Client: The site centres on an exposed leucine, one helical turn from a pair of lysines. It belongs to an antitoxin Xre/MbcA/ParS-like toxin-binding domain-containing protein from Flavobacteriaceae.

Target sequence: MEALTLTSYIDNRNDSPQNKLKIIHATRNGVTRSQLKKFSLRVALPLTKISEIVPASYSTLSKKTSYDKEVSERLFEIAEVYSKGFEVFGDEKKFTRWLNKKSKVLGGQTPFSLLDTSYGVKLVIDEIRRIDYGIFA

Starting minibinder, 64 residues: MRRRFTEDEIDRAIALAAAGGLNNPELIRFAIEVAIGYLERPNNSEDDRQIARILLEHAARALQ

Predicted complex (target, then binder):
Amino acid sequence: MEALTLTSYIDNRNDSPQNKLKIIHATRNGVTRSQLKKFSLRVALPLTKISEIVPASYSTLSKKTSYDKEVSERLFEIAEVYSKGFEVFGDEKKFTRWLNKKSKVLGGQTPFSLLDTSYGVKLVIDEIRRIDYGIFA
Amino acid sequence: MRRRFTEDEIDRAIALAAAGGLNNPELIRFAIEVAIGYLERPNNSEDDRQIARILLEHAARALQ
């Protein structure tokens, strides 16, 4: 009944099996354009930049009222990156700067540019986790 | 003065705010008017109200 949104996932991330099922249902139902607009504002990421890493053109993102399963799944993957990054860095501007800075560990690419595939998303999340461990030390 | 905004105009206001591009009084006023327009929609949703709030937060930061 209660739908999980991109911004609620960022602000209230919960990794329980029940919450993972909500993400699956939200992905199958399709992220709406209103939810995407709210996400874009929440993380300060324009739709033009989002179109670089989701399997949809800017025209599709701006004109469709809801998005298919592939786009919606990528959006939740991106939301997970932002949720984890905001948490670990503790400063949203610092995380955004890191996300857009070329990294030797990532083969000279920016972490942002790697978010266009699920494997790239996983690499970026792993790098965030390594930073978290280093902060702990 | 109120006016109706097309979806393209609304999307432009959101894009400017998200990119940190509310950099003069005319653009800041535009973002505020779009946010007010969201709040005055007959069937505004909780999402619409949240979008308006965040857009106003961007405008407020730009005024400082």
């Amino acid at each position: 009944m209660e739908a999980l949104t991109l911004t609620s996932y960022i602000d209230n991330r919960n990794d329980s099996p029940q919450n993972k099922l909500k993400i699956i249902h939200a992905t199958r139902n399709g992220v709406t354009r209103s939810q995407l607009k709210k996400f874009s504002l929440r993380v300060a990421l324009p739709l033009t930049k989002i179109s670089e890493i989701v399997p949809a053109s800017y025209s599709t993102l701006s004109k469709k009222t809801s998005y298919d399963k592939e786009v919606s799944e990528r959006l939740f993957e991106i939301a997970e990156v932002y949720s984890k990054g905001f948490e670990v860095f503790g400063d949203e501007k610092k995380f955004t700067r890191w996300l857009n800075k070329k990294s030797k560990v990532l083969g000279g690419q920016t972490p942002f540019s790697l978010l266009d595939t699920s494997y790239g998303v996983k690499l970026v999340i792993d790098e965030i986790r390594r930073i978290d461990y280093g902060i702990f030390a | 003065m109120r006016r109706r905004f097309t979806e393209d105009e609304i999307d432009r206001a959101i894009a400017l705010a998200a990119a940190g591009g509310l950099n003069n009084p005319e653009l800041i006023r535009f973002a505020i008017e779009v946010a007010i327009g969201y709040l005055e929609r007959p069937n505004n949703s909780e999402d619409d109200r949240q979008i308006a709030r965040i857009l106003l937060e961007h405008a407020a930061r730009a005024l400082q």

Consultant: Those are target Leu41, Lys37 and Lys38, which face the binder's first and third helices. Every structure here, and the effect of every change, comes from computation rather than measurement. Each variant is compared with the parent sequence, the best design up to that point.

Client: What does Ile51→Phe do in the binder's third helix?

Consultant: It is predicted to weaken binding. Ile51 rests against target Lys38, whereas the variant has no reliable placement on the target. An aromatic ring may be too bulky here.

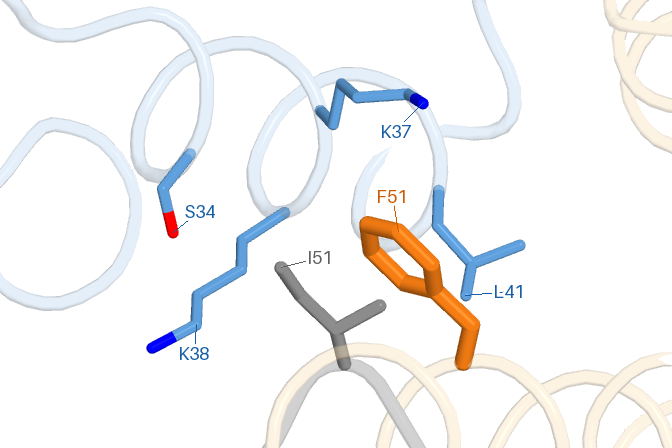
Ile51→Phe, with the old side chain gray, the new one orange, and target Ser34, Lys37, Lys38 and Leu41 blue. The close-ups each come from a single predicted structure, whose polar contacts are dashed; the text counts only contacts that most of the models share.

Client: And Ile54→Tyr, a turn further along?

Consultant: This variant is predicted to bind more weakly. Ile54 makes a hydrophobic contact with target Leu41, which a larger ring with a polar tip may disrupt, though the variant's pose is uncertain.

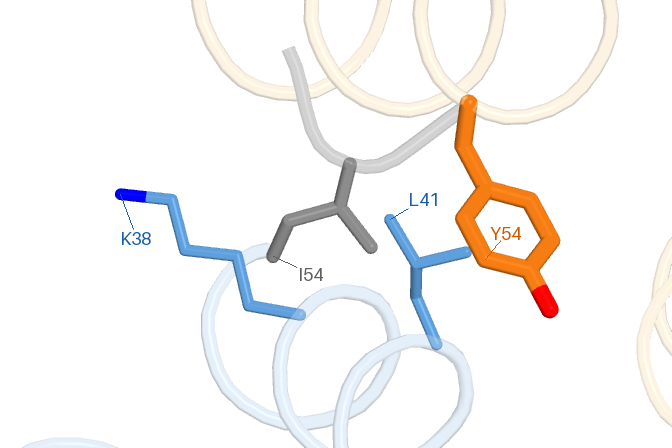
Ile54→Tyr beside target Lys38 and Leu41.

Client: How about Gln50→Leu, on the same helix?

Consultant: Weaker binding is predicted. Gln50 both lies against target Lys38 and hydrogen-bonds to it. No dependable pose emerges with leucine, whose inability to accept that bond is a plausible cause.

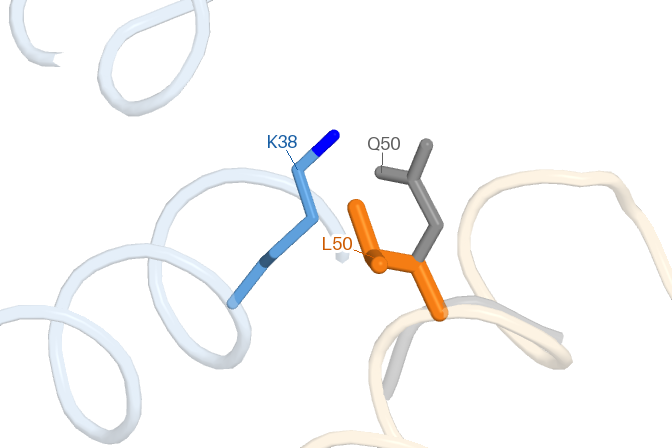
Gln50→Leu next to target Lys38.

Client: What happens with Ile51→Leu?

Consultant: It is also predicted to weaken binding, and the docking becomes unclear. Leucine matches isoleucine in size, so the fit against target Lys38 may depend on branching as well as bulk.

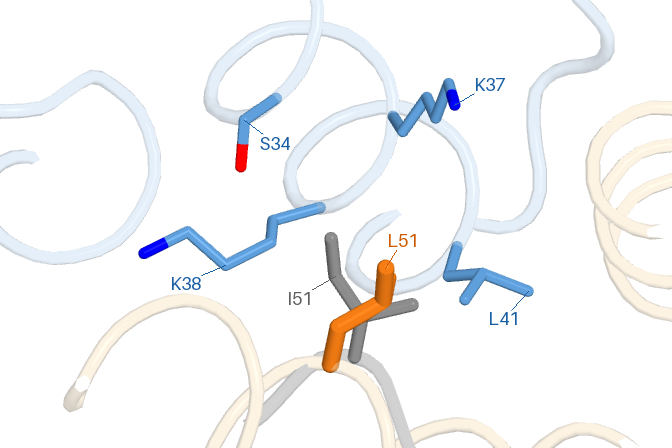
Ile51→Leu among target Ser34, Lys37, Lys38 and Leu41.

Client: In the first helix, what about Ile14→Asp?

Consultant: The variant is predicted to bind more weakly. Ile14 covers target Lys37 and Leu41. Aspartate gives no trustworthy complex, perhaps because burying its charge costs more than the nearby lysine can repay.

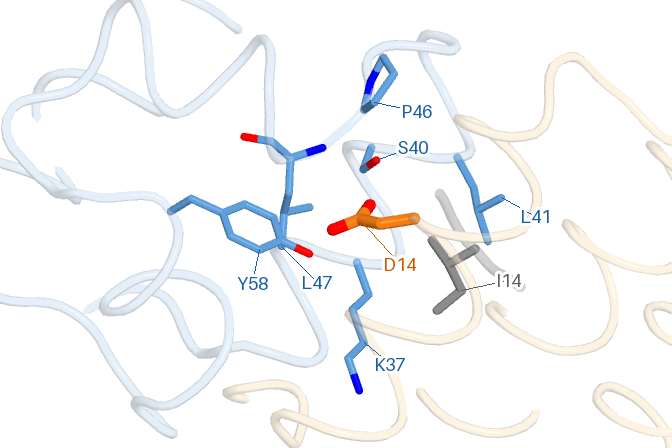
Ile14→Asp, laid onto the parent's pose, near target Lys37, Leu41 and Leu47.

Client: And Ala19→Tyr + Ile51→Leu?

Consultant: The pair is predicted to weaken binding, so the start remains the parent sequence. Ala19 only grazes target Pro46, Ile51 meets target Lys38, and the variant cannot be placed confidently. Leu51 is unfavorable alone, leaving the tyrosine's effect unknown.

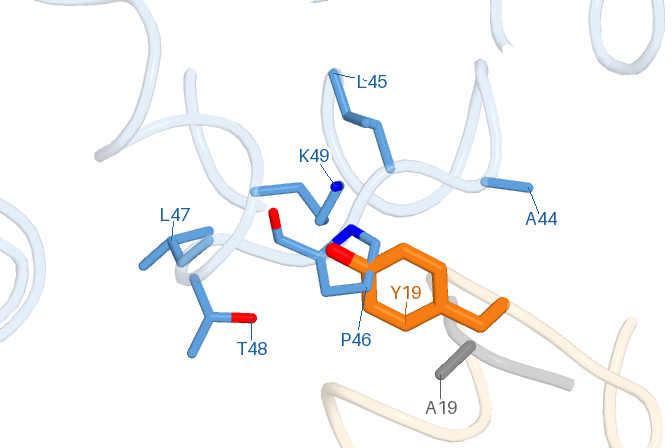
Ala19→Tyr, overlaid on the parent's pose, along target Ala44 to Lys49.

Client: What about Ala15→Asn + His58→Met, in the first and third helices?

Consultant: This variant is predicted to bind far more tightly and becomes the parent sequence. Ala15 hardly reaches target Pro46, but Asn15 nestles against Pro46 and Leu47, its amide hydrogen-bonding to the Leu47 backbone and target Tyr58. Binder Met58 loses histidine's bond to the target Leu41 backbone and only brushes that residue. Elsewhere, binder Tyr38 gains a hydrogen bond to target Lys37, and binder Leu55 meets Leu41. The contacts point to asparagine, but this pair alone cannot assign credit.

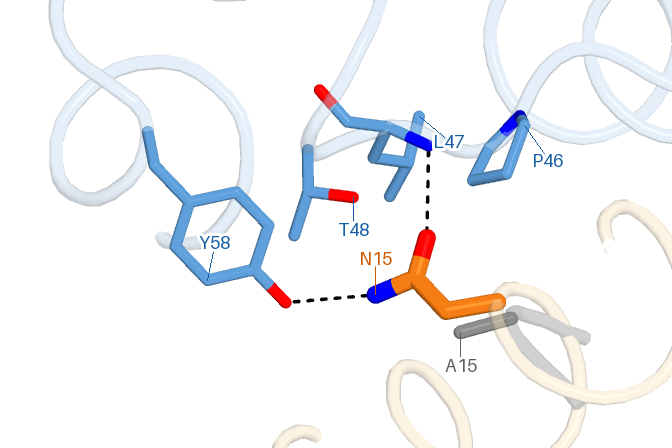
Ala15→Asn with target Pro46, Leu47, Thr48 and Tyr58.

Client: How does Asn15→Met compare?

Consultant: It is predicted to weaken binding sharply, leaving no convincing pose. Methionine cannot replace the amide's bonds to target Leu47 and Tyr58, which suggests that this spot needs polar partners as well as filling.

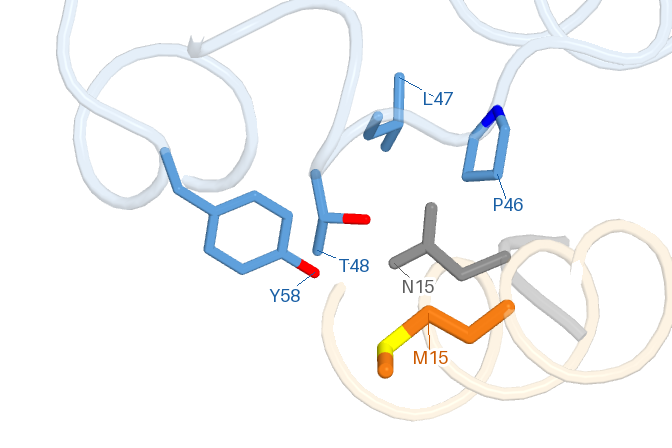
Asn15→Met, superimposed on the parent's pose, with target Pro46, Leu47, Thr48 and Tyr58.

Client: And Ala19→Pro?

Consultant: Much weaker binding is predicted here too, with an unresolved placement. Alanine's contact with target Pro46 is marginal, so the likelier cause is proline distorting the binder's first helix.

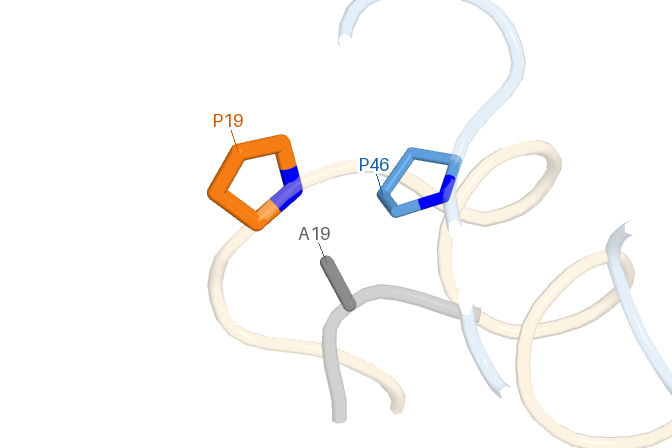
Ala19→Pro, laid onto the parent's pose, opposite target Pro46.

Client: What does Asn24→Thr do, in a binder loop?

Consultant: It is predicted to strengthen binding and is carried forward. Neither residue touches the target consistently, so the contacts do not explain the gain.

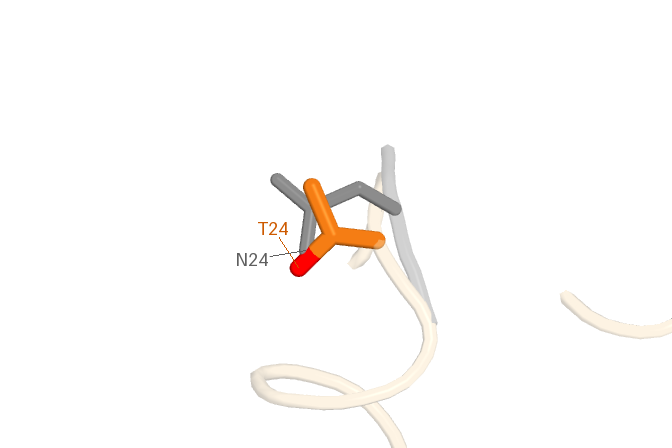
Asn24→Thr, with no target residue close enough to draw.

Client: What about Asp47→Asn in the third helix?

Consultant: That variant is predicted to bind more weakly. Asp47 sits against target Ser34 and forms a salt bridge with Lys38, while asparagine makes only a hydrogen bond to that lysine. With shapes so similar, the lost charge probably matters.

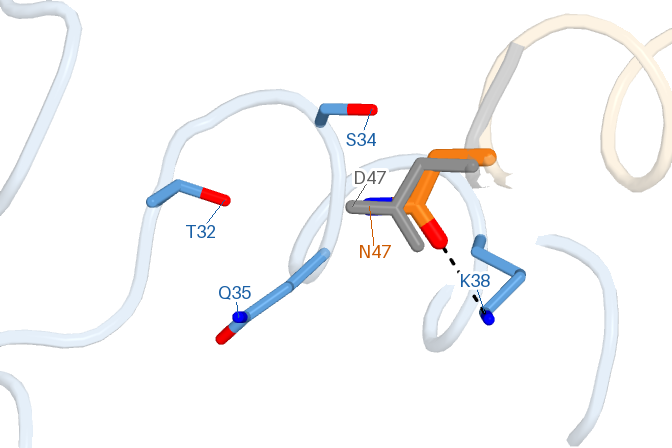
Asp47→Asn near target Thr32, Ser34, Gln35 and Lys38.

Client: And Met58→His?

Consultant: Restoring histidine is predicted to strengthen binding greatly, giving a new parent sequence. Where methionine skims target Leu41, histidine presses against it and hydrogen-bonds to its backbone. Binder Asp11 also gains a salt bridge with target Arg33, and binder Asn15 a bond to the target Thr48 backbone. The earlier pair therefore probably owes its gain to Asn15, in spite of Met58.

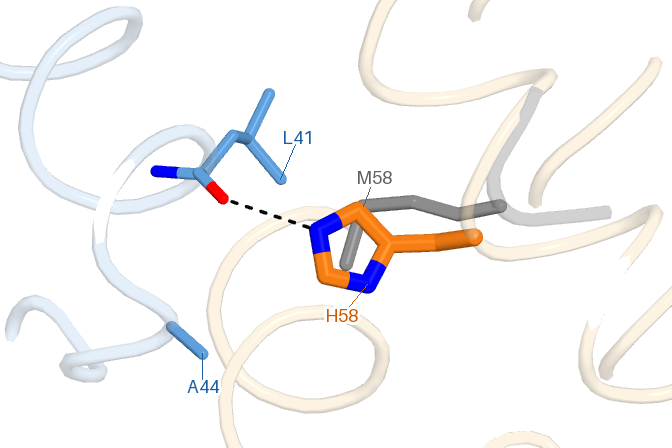
Met58→His beside target Leu41 and Ala44.

Client: How does Ile54→Leu fare?

Consultant: It is predicted to bind more tightly, and the change is kept. Leucine retains the contact with target Leu41 and adds one with Lys38. Its branching may let it span both without the bulk of tyrosine.

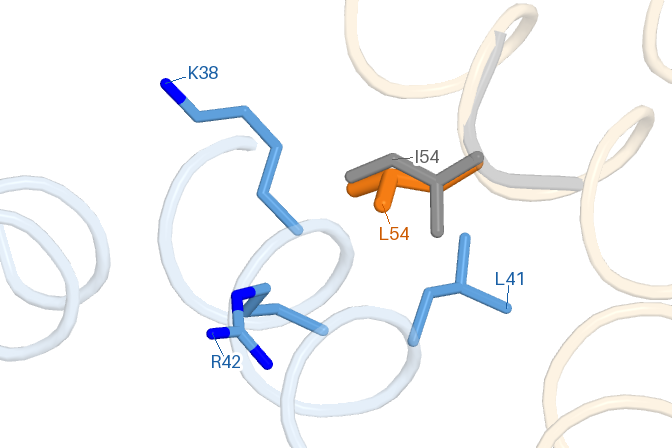
Ile54→Leu with target Lys38, Leu41 and Arg42.

Client: What about Ala19→Phe + His58→Leu?

Consultant: Together they are predicted to weaken binding greatly. Phe19 makes fuller contact with target Pro46 than alanine does, while Leu58 still touches target Leu41 but loses the backbone hydrogen bond. That loss would fit the methionine result, though neither change is isolated here.

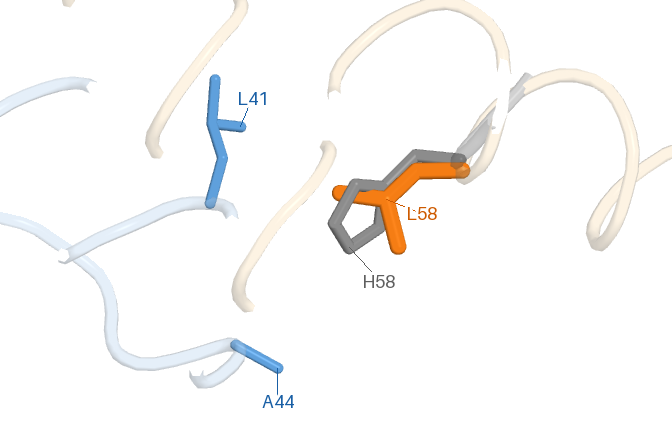
His58→Leu beside target Leu41 and Ala44.

Client: And Glu7→Asp, early in the first helix?

Consultant: Predicted binding is essentially unchanged, so the parent sequence keeps Glu7. Glutamate forms salt bridges with target Arg33 and Lys37, the shorter aspartate only with Arg33. The second bridge seems dispensable.

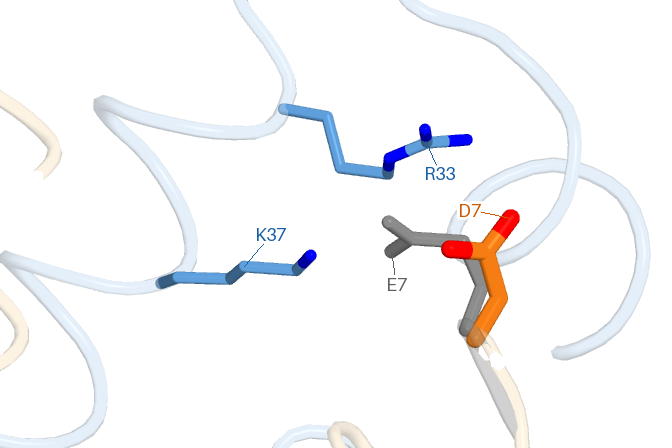
Glu7→Asp facing target Arg33 and Lys37.

Client: What does Ala18→Leu do, further along that helix?

Consultant: The variant is predicted to bind far more weakly. Ala18 fits against the target loop at Ala44, Leu45 and Pro46, and leucine additionally reaches Ser40 and Leu41. Binder Glu7 and Ile51 gain contacts too, but binder Asp11 trades target Arg33 and Ser62 for Lys37, and binder Ile14 loses target Leu47. The extra bulk probably shifts the helix out of its seat.

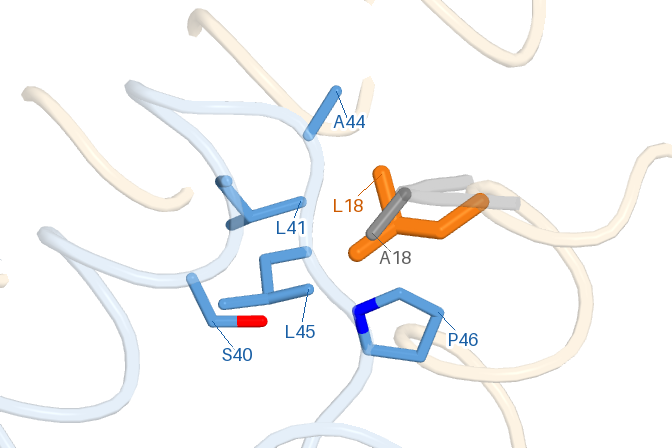
Ala18→Leu among target Ser40, Leu41, Ala44, Leu45 and Pro46.

Client: Which design ranks best overall?

Consultant: The one carrying Ala15→Asn + Asn24→Thr + Ile54→Leu. It has a confidently modelled interface and is predicted to bind far more tightly than the start.

Its sequence: MRRRFTEDEIDRAINLAAAGGLNTPELIRFAIEVAIGYLERPNNSEDDRQIARLLLEHAARALQ

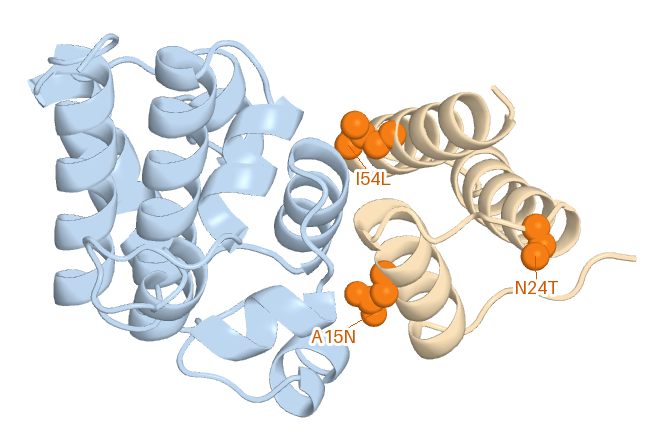
The whole final complex, target pale blue and binder pale orange, with side chains that differ from the start as orange spheres.

Client: So what does this target want from a binder?

Consultant: The predictions favor an aliphatic core of binder Ile14, Ile51, Leu54 and Leu55 over target Leu41 and the neighbouring lysines. Shape matters within it, with isoleucine preferred at 51 and leucine at 54.

Around that core, they favor polar side chains that reach the target's backbone: binder Asn15 to Leu47 and Thr48, as well as the Tyr58 side chain, and binder His58 to Leu41. Target Lys38 is best served by an acid at binder position 47 and glutamine at 50, while acids at 7 and 11 meet target Arg33. Threonine is preferred at 24, for unclear reasons.

In the binder, the predictions argue against bulk at 18, proline at 19, aspartate at 14, aromatic rings at 51 or 54, and hydrophobic replacements for the hydrogen-bonding residues at 15, 50 and 58.